Mutating a nanobody against a HicB-like antitoxin

Target, a HicB-like antitoxin domain-containing protein from Rhodospirillales: MAARYYPAILEKSSTGFGVHFPDLDGCTSAGETMEQAAANAEEALALHLSGMRKDGDRIPEPTPLDQVRADPDVTEAARILVRADLPAGRCAST

Starting nanobody (VHH): DVQLQASGGGSVQAGGSLRLSCVASQNIPDSWFMGWYRQVPGSQRERVALIFGSRTLYAGSVEGRFTISRDNAKNSIYLQMNNLKPEDSAVYYCRAFSIGSYWGQGTQVTVSS

Backbone model:
Amino acid sequence: MAARYYPAILEKSSTGFGVHFPDLDGCTSAGETMEQAAANAEEALALHLSGMRKDGDRIPEPTPLDQVRADPDVTEAARILVRADLPAGRCAST
Amino acid sequence: DVQLQASGGGSVQAGGSLRLSCVASQNIPDSWFMGWYRQVPGSQRERVALIFGSRTLYAGSVEGRFTISRDNAKNSIYLQMNNLKPEDSAVYYCRAFSIGSYWGQGTQVTVSS
Repeated sequence: MAARYYPAILEKSSTGFGVHFPDLDGCTSAGETMEQAAANAEEALALHLSGMRKDGDRIPEPTPLDQVRADPDVTEAARILVRADLPAGRCAST
Repeated sequence: DVQLQASGGGSVQAGGSLRLSCVASQNIPDSWFMGWYRQVPGSQRERVALIFGSRTLYAGSVEGRFTISRDNAKNSIYLQMNNLKPEDSAVYYCRAFSIGSYWGQGTQVTVSS
């Protein structure tokens, strides 16, 4: 197992907070509070990476948090690092 | 306002199988996460399986033995549990979340050696 930390962007919305990962297209989550959005982001990240590995996709390296470019269409509420533990090896499941 | 109803728990011998079901009171969009969690008294609730769209995630201790699936037409998710072990004994909860988070009532699974 190896830990990686992916940057995630929190954006405030009318109903809470949205989260997306600049390095991982389609990996999103949300929550009513920043803390819940962050906790849900851990679950979303783990699921997304698990799916990518099962599909044979290459896992992108995390962009360092201080190098994440701002998106002018997004009003950032916060930036966080989200931990993922990547499984060792590529054993076939049986 | 979303209500989840879990069922299918029970007692089984080690090596046996059970199938848990969780029915939602309304349609749950594919943009929501759904999953199964379990808790042994005195411990924190742990993630067992999670599904989002076509992607799934399993706890390492259940990988290869458990399968989560989703039937949108029935507003349901399932957990097929094969080759059960005594350490799988717990109360199992289903969950649906996006901005909000909703939990079902627990269903007890007991695996005797």

The site comprised a helical face of the target, from Gln36 to Asp55, with the neighbouring strand (Thr28 to Gly31) and loop residues Thr15 and Glu32. Nanobody Phe33, Leu50, Phe52, Arg55 and Leu57 surrounded target Leu47, while nanobody Tyr37, Arg47 and Arg95 made polar contacts with target Glu43. Numbering runs sequentially along each chain, without an antibody scheme.

All structures and binding outcomes here were computed, not measured. Each mutant was compared with the parent sequence, meaning the best design up to that point. Mutations always refer to the nanobody.

1. T56Q/S98D ranked about the same as the parent sequence. In CDR2, Thr56 had hydrogen-bonded to target Ser50 and Lys54, whereas Gln56 kept only the backbone bond to Ser50. In CDR3, Asp98 grazed target Ala30, Gly31 and Asn40, as serine had. Neither mutation was kept.

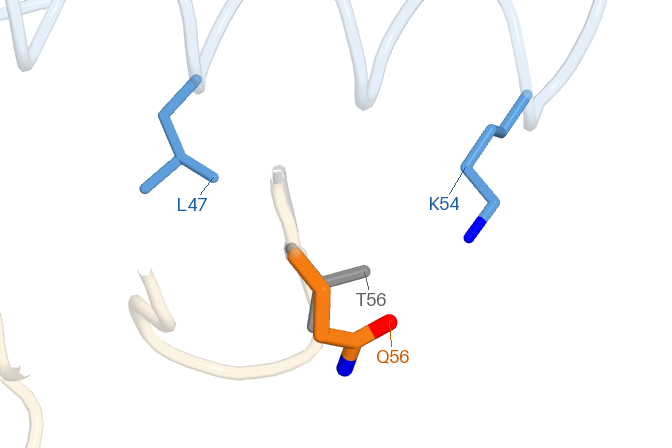
T56Q near target Leu47 and Lys54, with the old side chain gray, the new one orange and target residues blue. Here and below, any dashes link polar atoms that lie close in one sampled model; only those that persist from model to model count as bonds in the text.

2. F52Y/L57A/S98N was predicted to bind more weakly and was dropped. CDR2 residues Phe52 and Leu57 had both rested on target Leu47, with Leu57 also covering Ala46. Alanine may have left that hydrophobic patch exposed, but the mutant had no reliable pose in which to check.

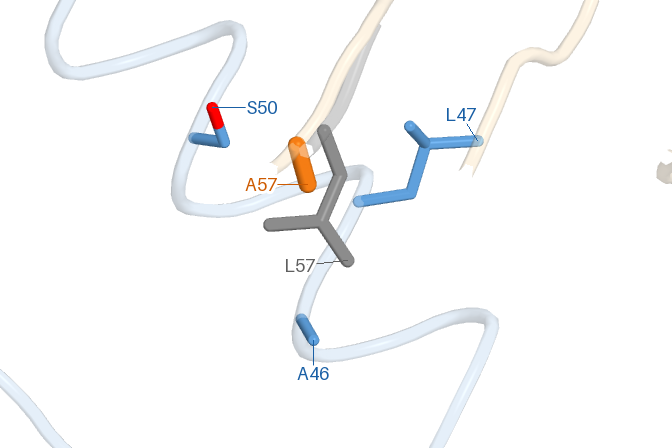
L57A beside target Ala46, Leu47 and Ser50.

3. Predicted binding was far weaker for R55G/Y58Q/F97W. Arg55 had lain across target Leu47 and Gly51, hydrogen-bonded to the His48 backbone and paired with Asp55. Glycine can supply neither that reach nor that charge. Tryptophan also added bulk where Phe97 met target Asn40 and Glu43, while Tyr58 had been peripheral. The new pose was uncertain.

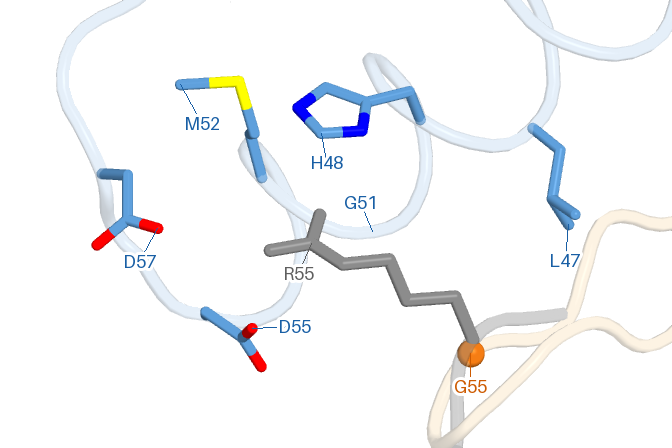
R55G overlaid on the parent pose, with target Leu47, His48, Gly51 and Asp55.

4. F33Y/T56I ranked worse. Phe33, in CDR1, had packed against target Ser29, Ala44 and Leu47, where an added hydroxyl might be hard to accommodate. Isoleucine, meanwhile, lacks the hydroxyl that Thr56 offered target Lys54. Without a dependable pose, both explanations stayed tentative.

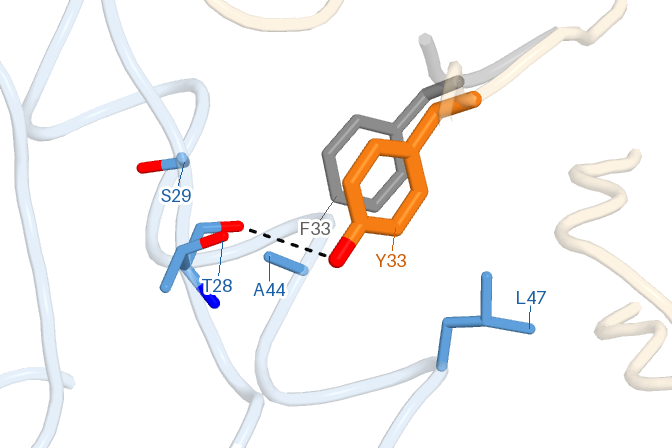
F33Y among target Thr28, Ser29, Ala44 and Leu47.

5. L57Y/F97H was predicted to bind far more weakly, and its placement was unresolved. Tyrosine put a large ring where leucine had fitted against target Ala46 and Leu47. Histidine offered a smaller, more polar ring for covering target Asn40 and Glu43. Either could have disturbed the packing.

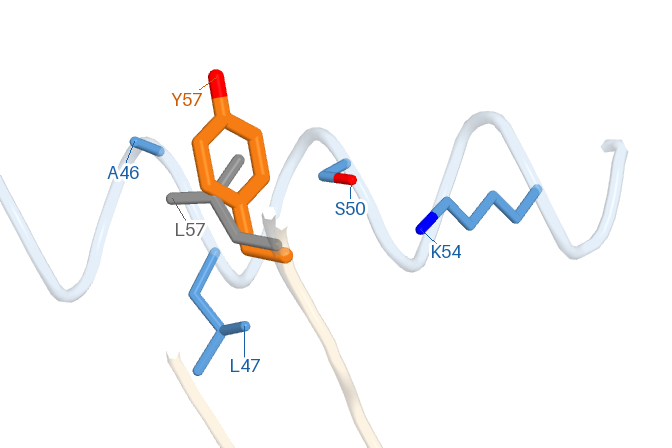
L57Y overlaid on the parent pose, near target Ala46, Leu47, Ser50 and Lys54.

6. I51L/R55L ranked far worse and gave no trustworthy pose. Ile51 had only brushed target Leu47, although changing it might have shifted CDR2. Leucine at 55 remained able to pack, but could not replace arginine's bonds to target His48 and Asp55, a plausible cost.

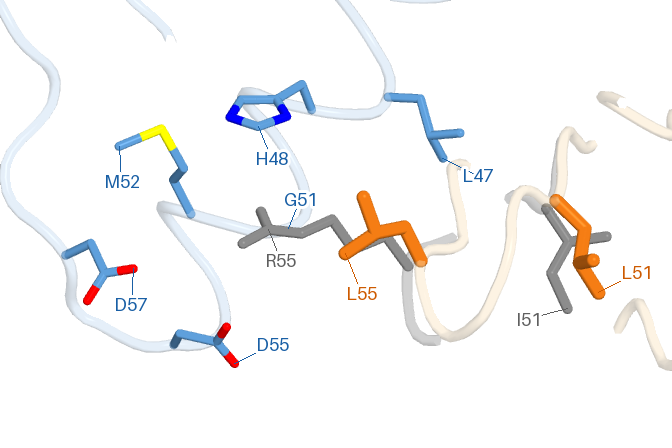
R55L and I51L, with target Leu47, His48, Gly51 and Asp55.

7. With L50G/S98W, predicted binding was far weaker. Removing the CDR2 side chain of Leu50 probably left a gap over target Glu43 and Leu47, and tryptophan may have crowded CDR3 near target Ala30. The complex was too uncertain to separate these effects.

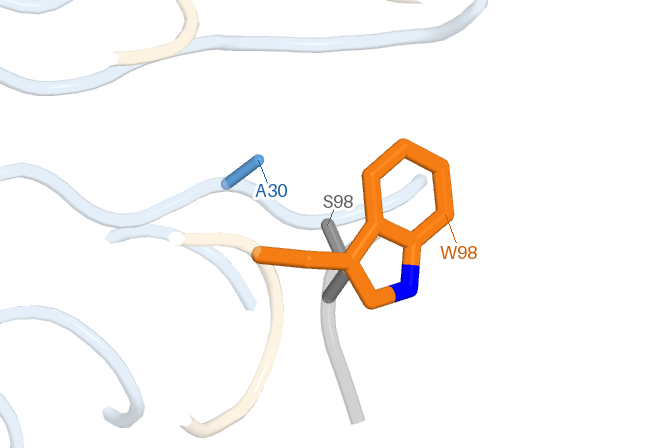
S98W next to target Ala30.

8. L57R/I99R ranked worse, with no convincing pose. Both mutations put a long, charged side chain into a packing position. Leu57 had covered target Ala46 and Leu47, while CDR3 Ile99 had sat against target Thr15, Ala30 and Glu32. Any attraction between Arg99 and Glu32 apparently did not compensate.

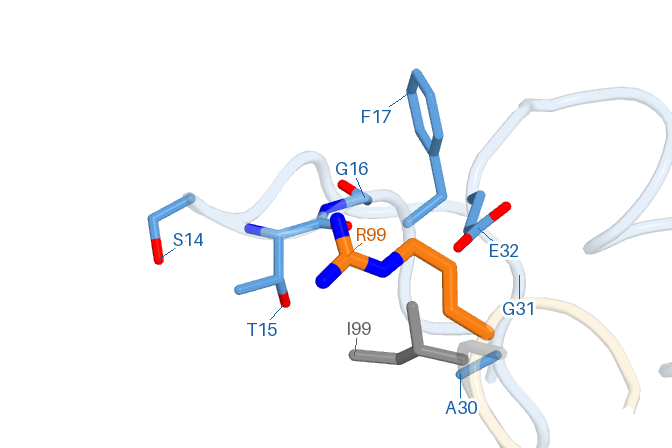
I99R overlaid on the parent pose, near target Thr15, Ala30, Gly31 and Glu32.

9. F52R/S101E was predicted to bind far more tightly and became the parent sequence. Phe52 had simply packed on target Leu47, whereas Arg52 reached the strand and hydrogen-bonded to both the side chain and backbone of target Thr28. Ile99 also gained packing on target Gly31. CDR3 Glu101, like serine, scarcely touched target Gln36. The Thr28 bonds were an attractive explanation, though neither mutation was tested alone.

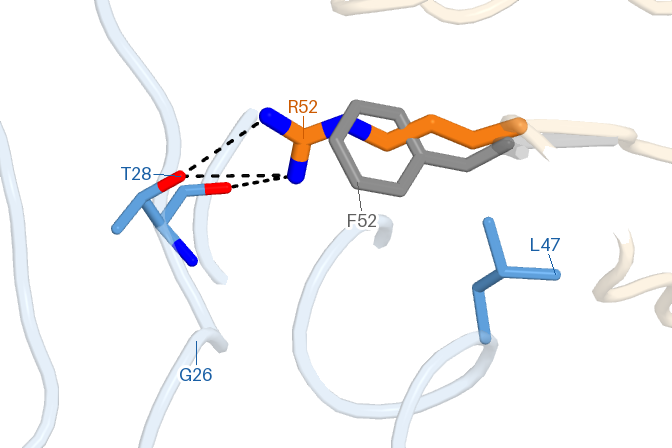
F52R with target Gly26, Thr28 and Leu47.

10. L57I/S98G/I99F ranked far worse than this new parent, and its pose was unreliable. Ile99 had nestled among target Thr15, Gly16, Ala30, Gly31 and Glu32, with a backbone-to-backbone hydrogen bond to Glu32. A rigid ring may have fitted poorly there. Glycine could also have loosened CDR3 where the Ser98 backbone now bonded to target Asn40, and isoleucine altered the branching at 57.

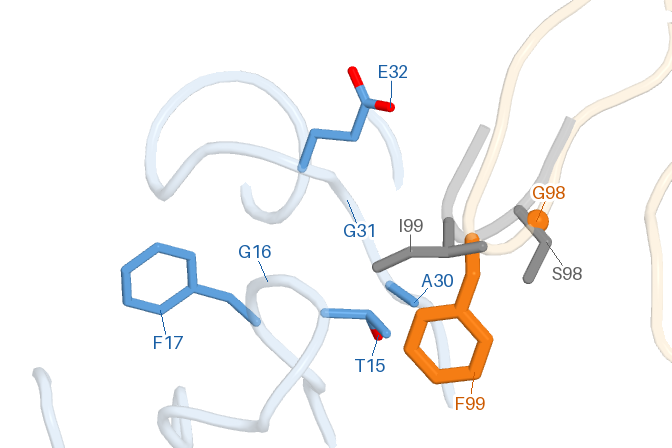
I99F and S98G overlaid on the parent pose, with target Thr15, Gly16, Ala30 and Glu32.

11. Predicted binding of L57I/F97M/S98L was far weaker. Methionine replaced the flat ring over target Asn40 and Glu43 with a flexible chain, and leucine added nonpolar bulk beside it. Isoleucine may have fitted target Ala46, Leu47 and Ser50 differently. No pose was firm enough to identify the cause.

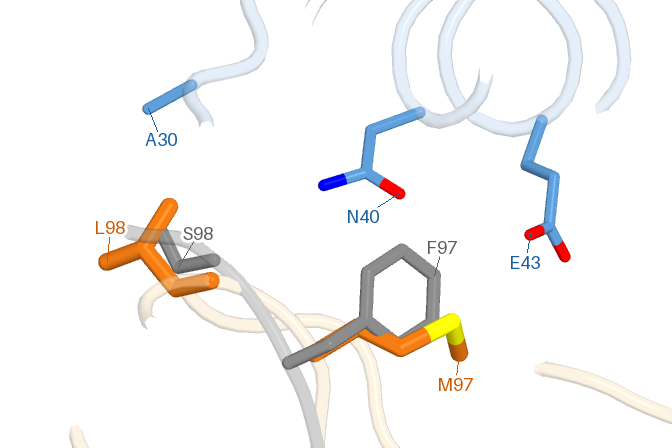
S98L and F97M overlaid on the parent pose, near target Ala30, Asn40 and Glu43.

12. M34A/S98D/E101D left predicted binding essentially unchanged and was not kept. CDR1 position 34 made no persistent target contact before or after. Asp98 preserved the backbone bond to target Asn40, and the shorter Asp101 lost its slight touch on Gln36. The salt bridge from Arg95 to target Glu43 also disappeared, without an evident net penalty.

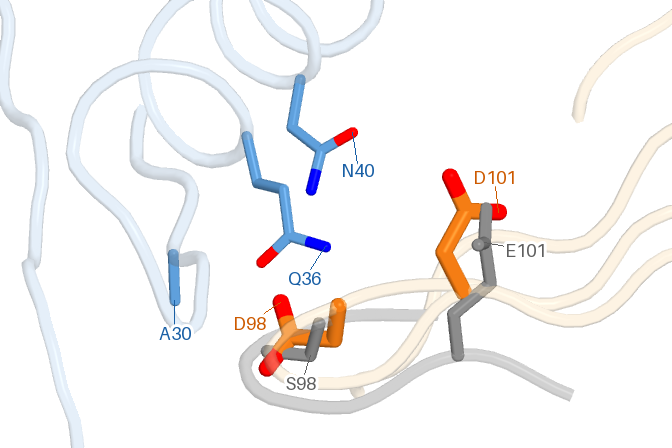
S98D and E101D, with target Ala30, Gln36 and Asn40.

13. T56Q/S98D/G100K ranked better and was carried forward as the parent sequence. In CDR3, Lys100 packed on target Glu32, which glycine had not contacted. Its charge may suit that acidic neighbour, although no salt bridge appeared. Gln56 retained backbone bonds to target Ser50 and Lys54, while Asp98 lost the bond to Asn40. Tyr37 gained packing on target Glu43 and Arg52 on Leu47, as Leu57 lost Ser50 and Ile99 lost Gly31. T56Q/S98D had been neutral in mutant 1, which pointed toward Lys100, but that was in a different parent.

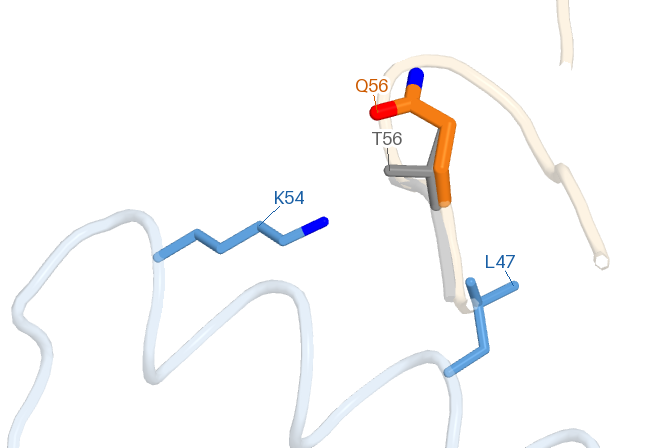
T56Q beside target Leu47 and Lys54.

14. F33L/R55L/F97M was predicted to bind far more weakly. Leu33 touched target Glu43 in place of Ser29, Ala44 and Leu47. Leu55 kept Leu47 but lost Gly51 and the polar links to His48 and Asp55, and Met97 held only Asn40. Tyr37 and Leu50 lost packing too, suggesting that the smaller or more flexible side chains loosened the whole interface.

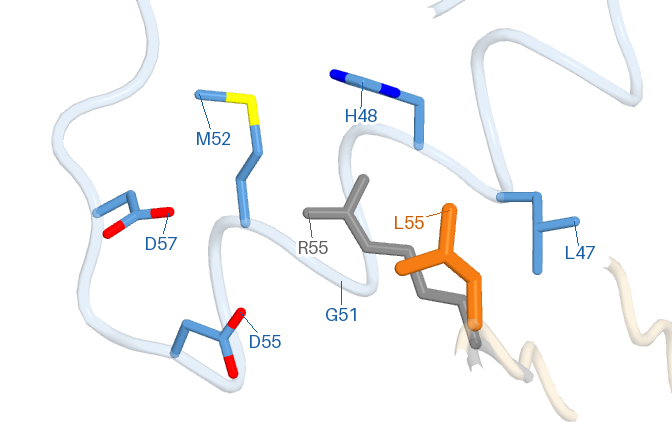
R55L with target Leu47, His48, Gly51 and Asp55.

15. L50F/I99Y/K100Y ranked far worse and could not be placed with confidence. Aromatic rings replaced Leu50, over target Glu43 and Leu47, and both CDR3 residues that packed on target Glu32. Crowding was a possible cause, as was losing the lysine's charge.

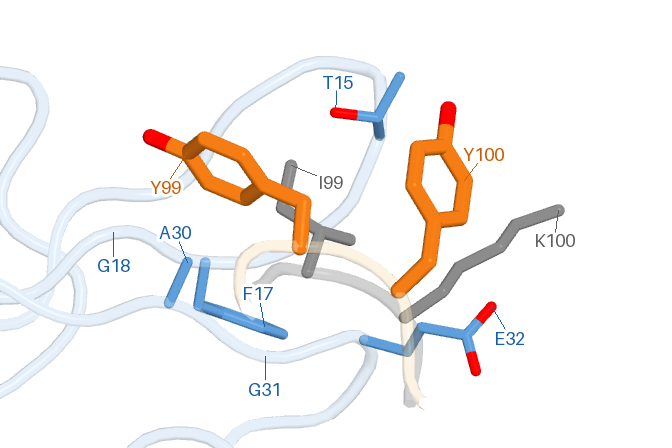
I99Y and K100Y overlaid on the parent pose, near target Thr15, Ala30 and Glu32.

16. For R55K/L57I/Y58V, predicted binding was far weaker. Lys55 packed on target Leu47 and His48 but made neither the His48 hydrogen bonds nor the Asp55 salt bridge, suggesting that positive charge alone could not substitute for arginine's guanidinium group. Ile57 kept target Ala46 and Leu47 and added Ser50, while Val58 lost a marginal contact with Lys54. Gln56 lost its bond to target Ser50 and Arg47 its packing on Glu43, though Ile99 regained Gly31.

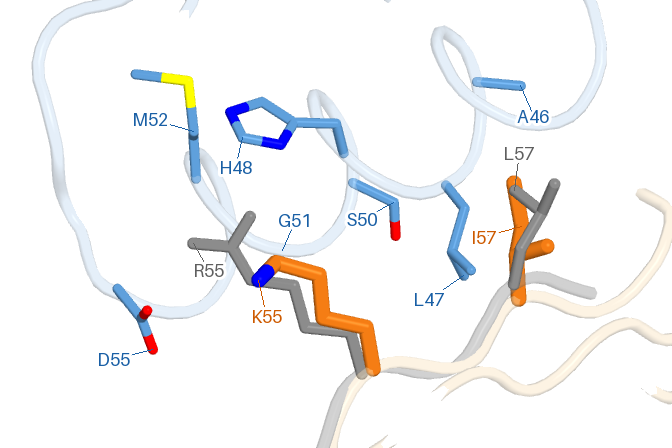
R55K and L57I, with target Ala46, Leu47, His48 and Asp55.

17. L50F/R52E ranked far worse, without a credible pose. Glutamate is shorter than arginine, oppositely charged and unable to donate side-chain hydrogen bonds to target Thr28. Phe50 may also have crowded target Glu43 and Leu47, so the loss could not be assigned to either mutation.

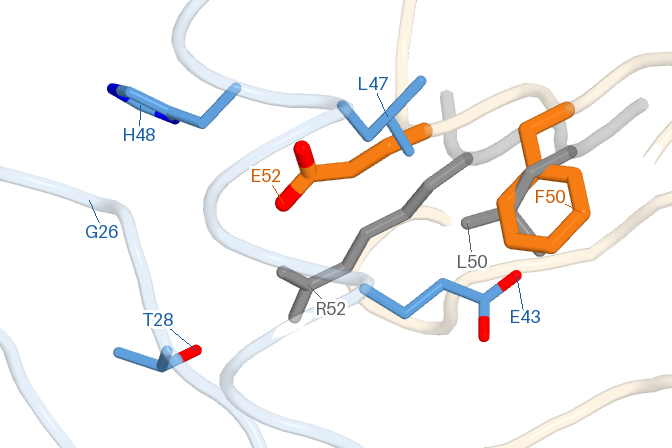
R52E and L50F, with target Thr28, Glu43 and Leu47.

The best design overall was mutant 13, carrying F52R/T56Q/S98D/G100K/S101E. It ranked far better than the starting nanobody, and its interface was confidently predicted.

Final sequence: DVQLQASGGGSVQAGGSLRLSCVASQNIPDSWFMGWYRQVPGSQRERVALIRGSRQLYAGSVEGRFTISRDNAKNSIYLQMNNLKPEDSAVYYCRAFDIKEYWGQGTQVTVSS

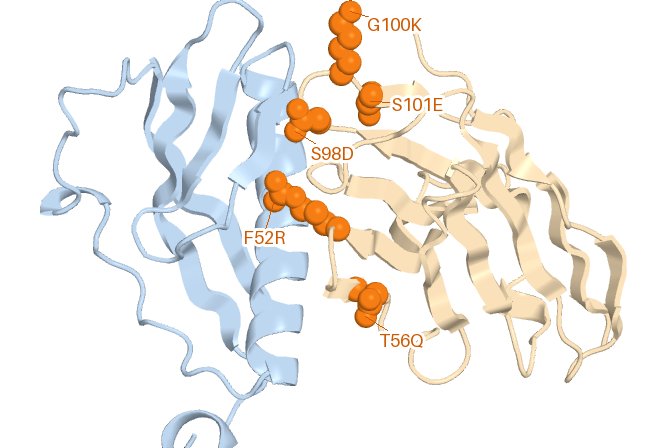
The final complex, with the target pale blue, the nanobody pale orange and side chains that differ from the start as orange spheres.

The predictions favored close hydrophobic packing around target Leu47, from nanobody Phe33, Leu50 and Leu57, flanked by arginines. Arg52 reached target Thr28, and Arg55 reached His48 and Asp55. Target Glu43 was met by framework Tyr37 and Arg47, along with Arg95 and the ring of Phe97. At the strand's end, the preferred design had aliphatic Ile99, backbone-bonded to target Glu32, and Lys100 alongside. Glutamine at 56 and acidic residues at 98 and 101 were tolerated.

Because mutations came in groups, the warnings for individual positions remain inferences. The predictions argued against replacing Arg55, even with lysine, making position 52 acidic, exchanging Phe33 or Phe97, resizing or reshaping Leu50 or Leu57, and putting an aromatic ring or arginine at 99.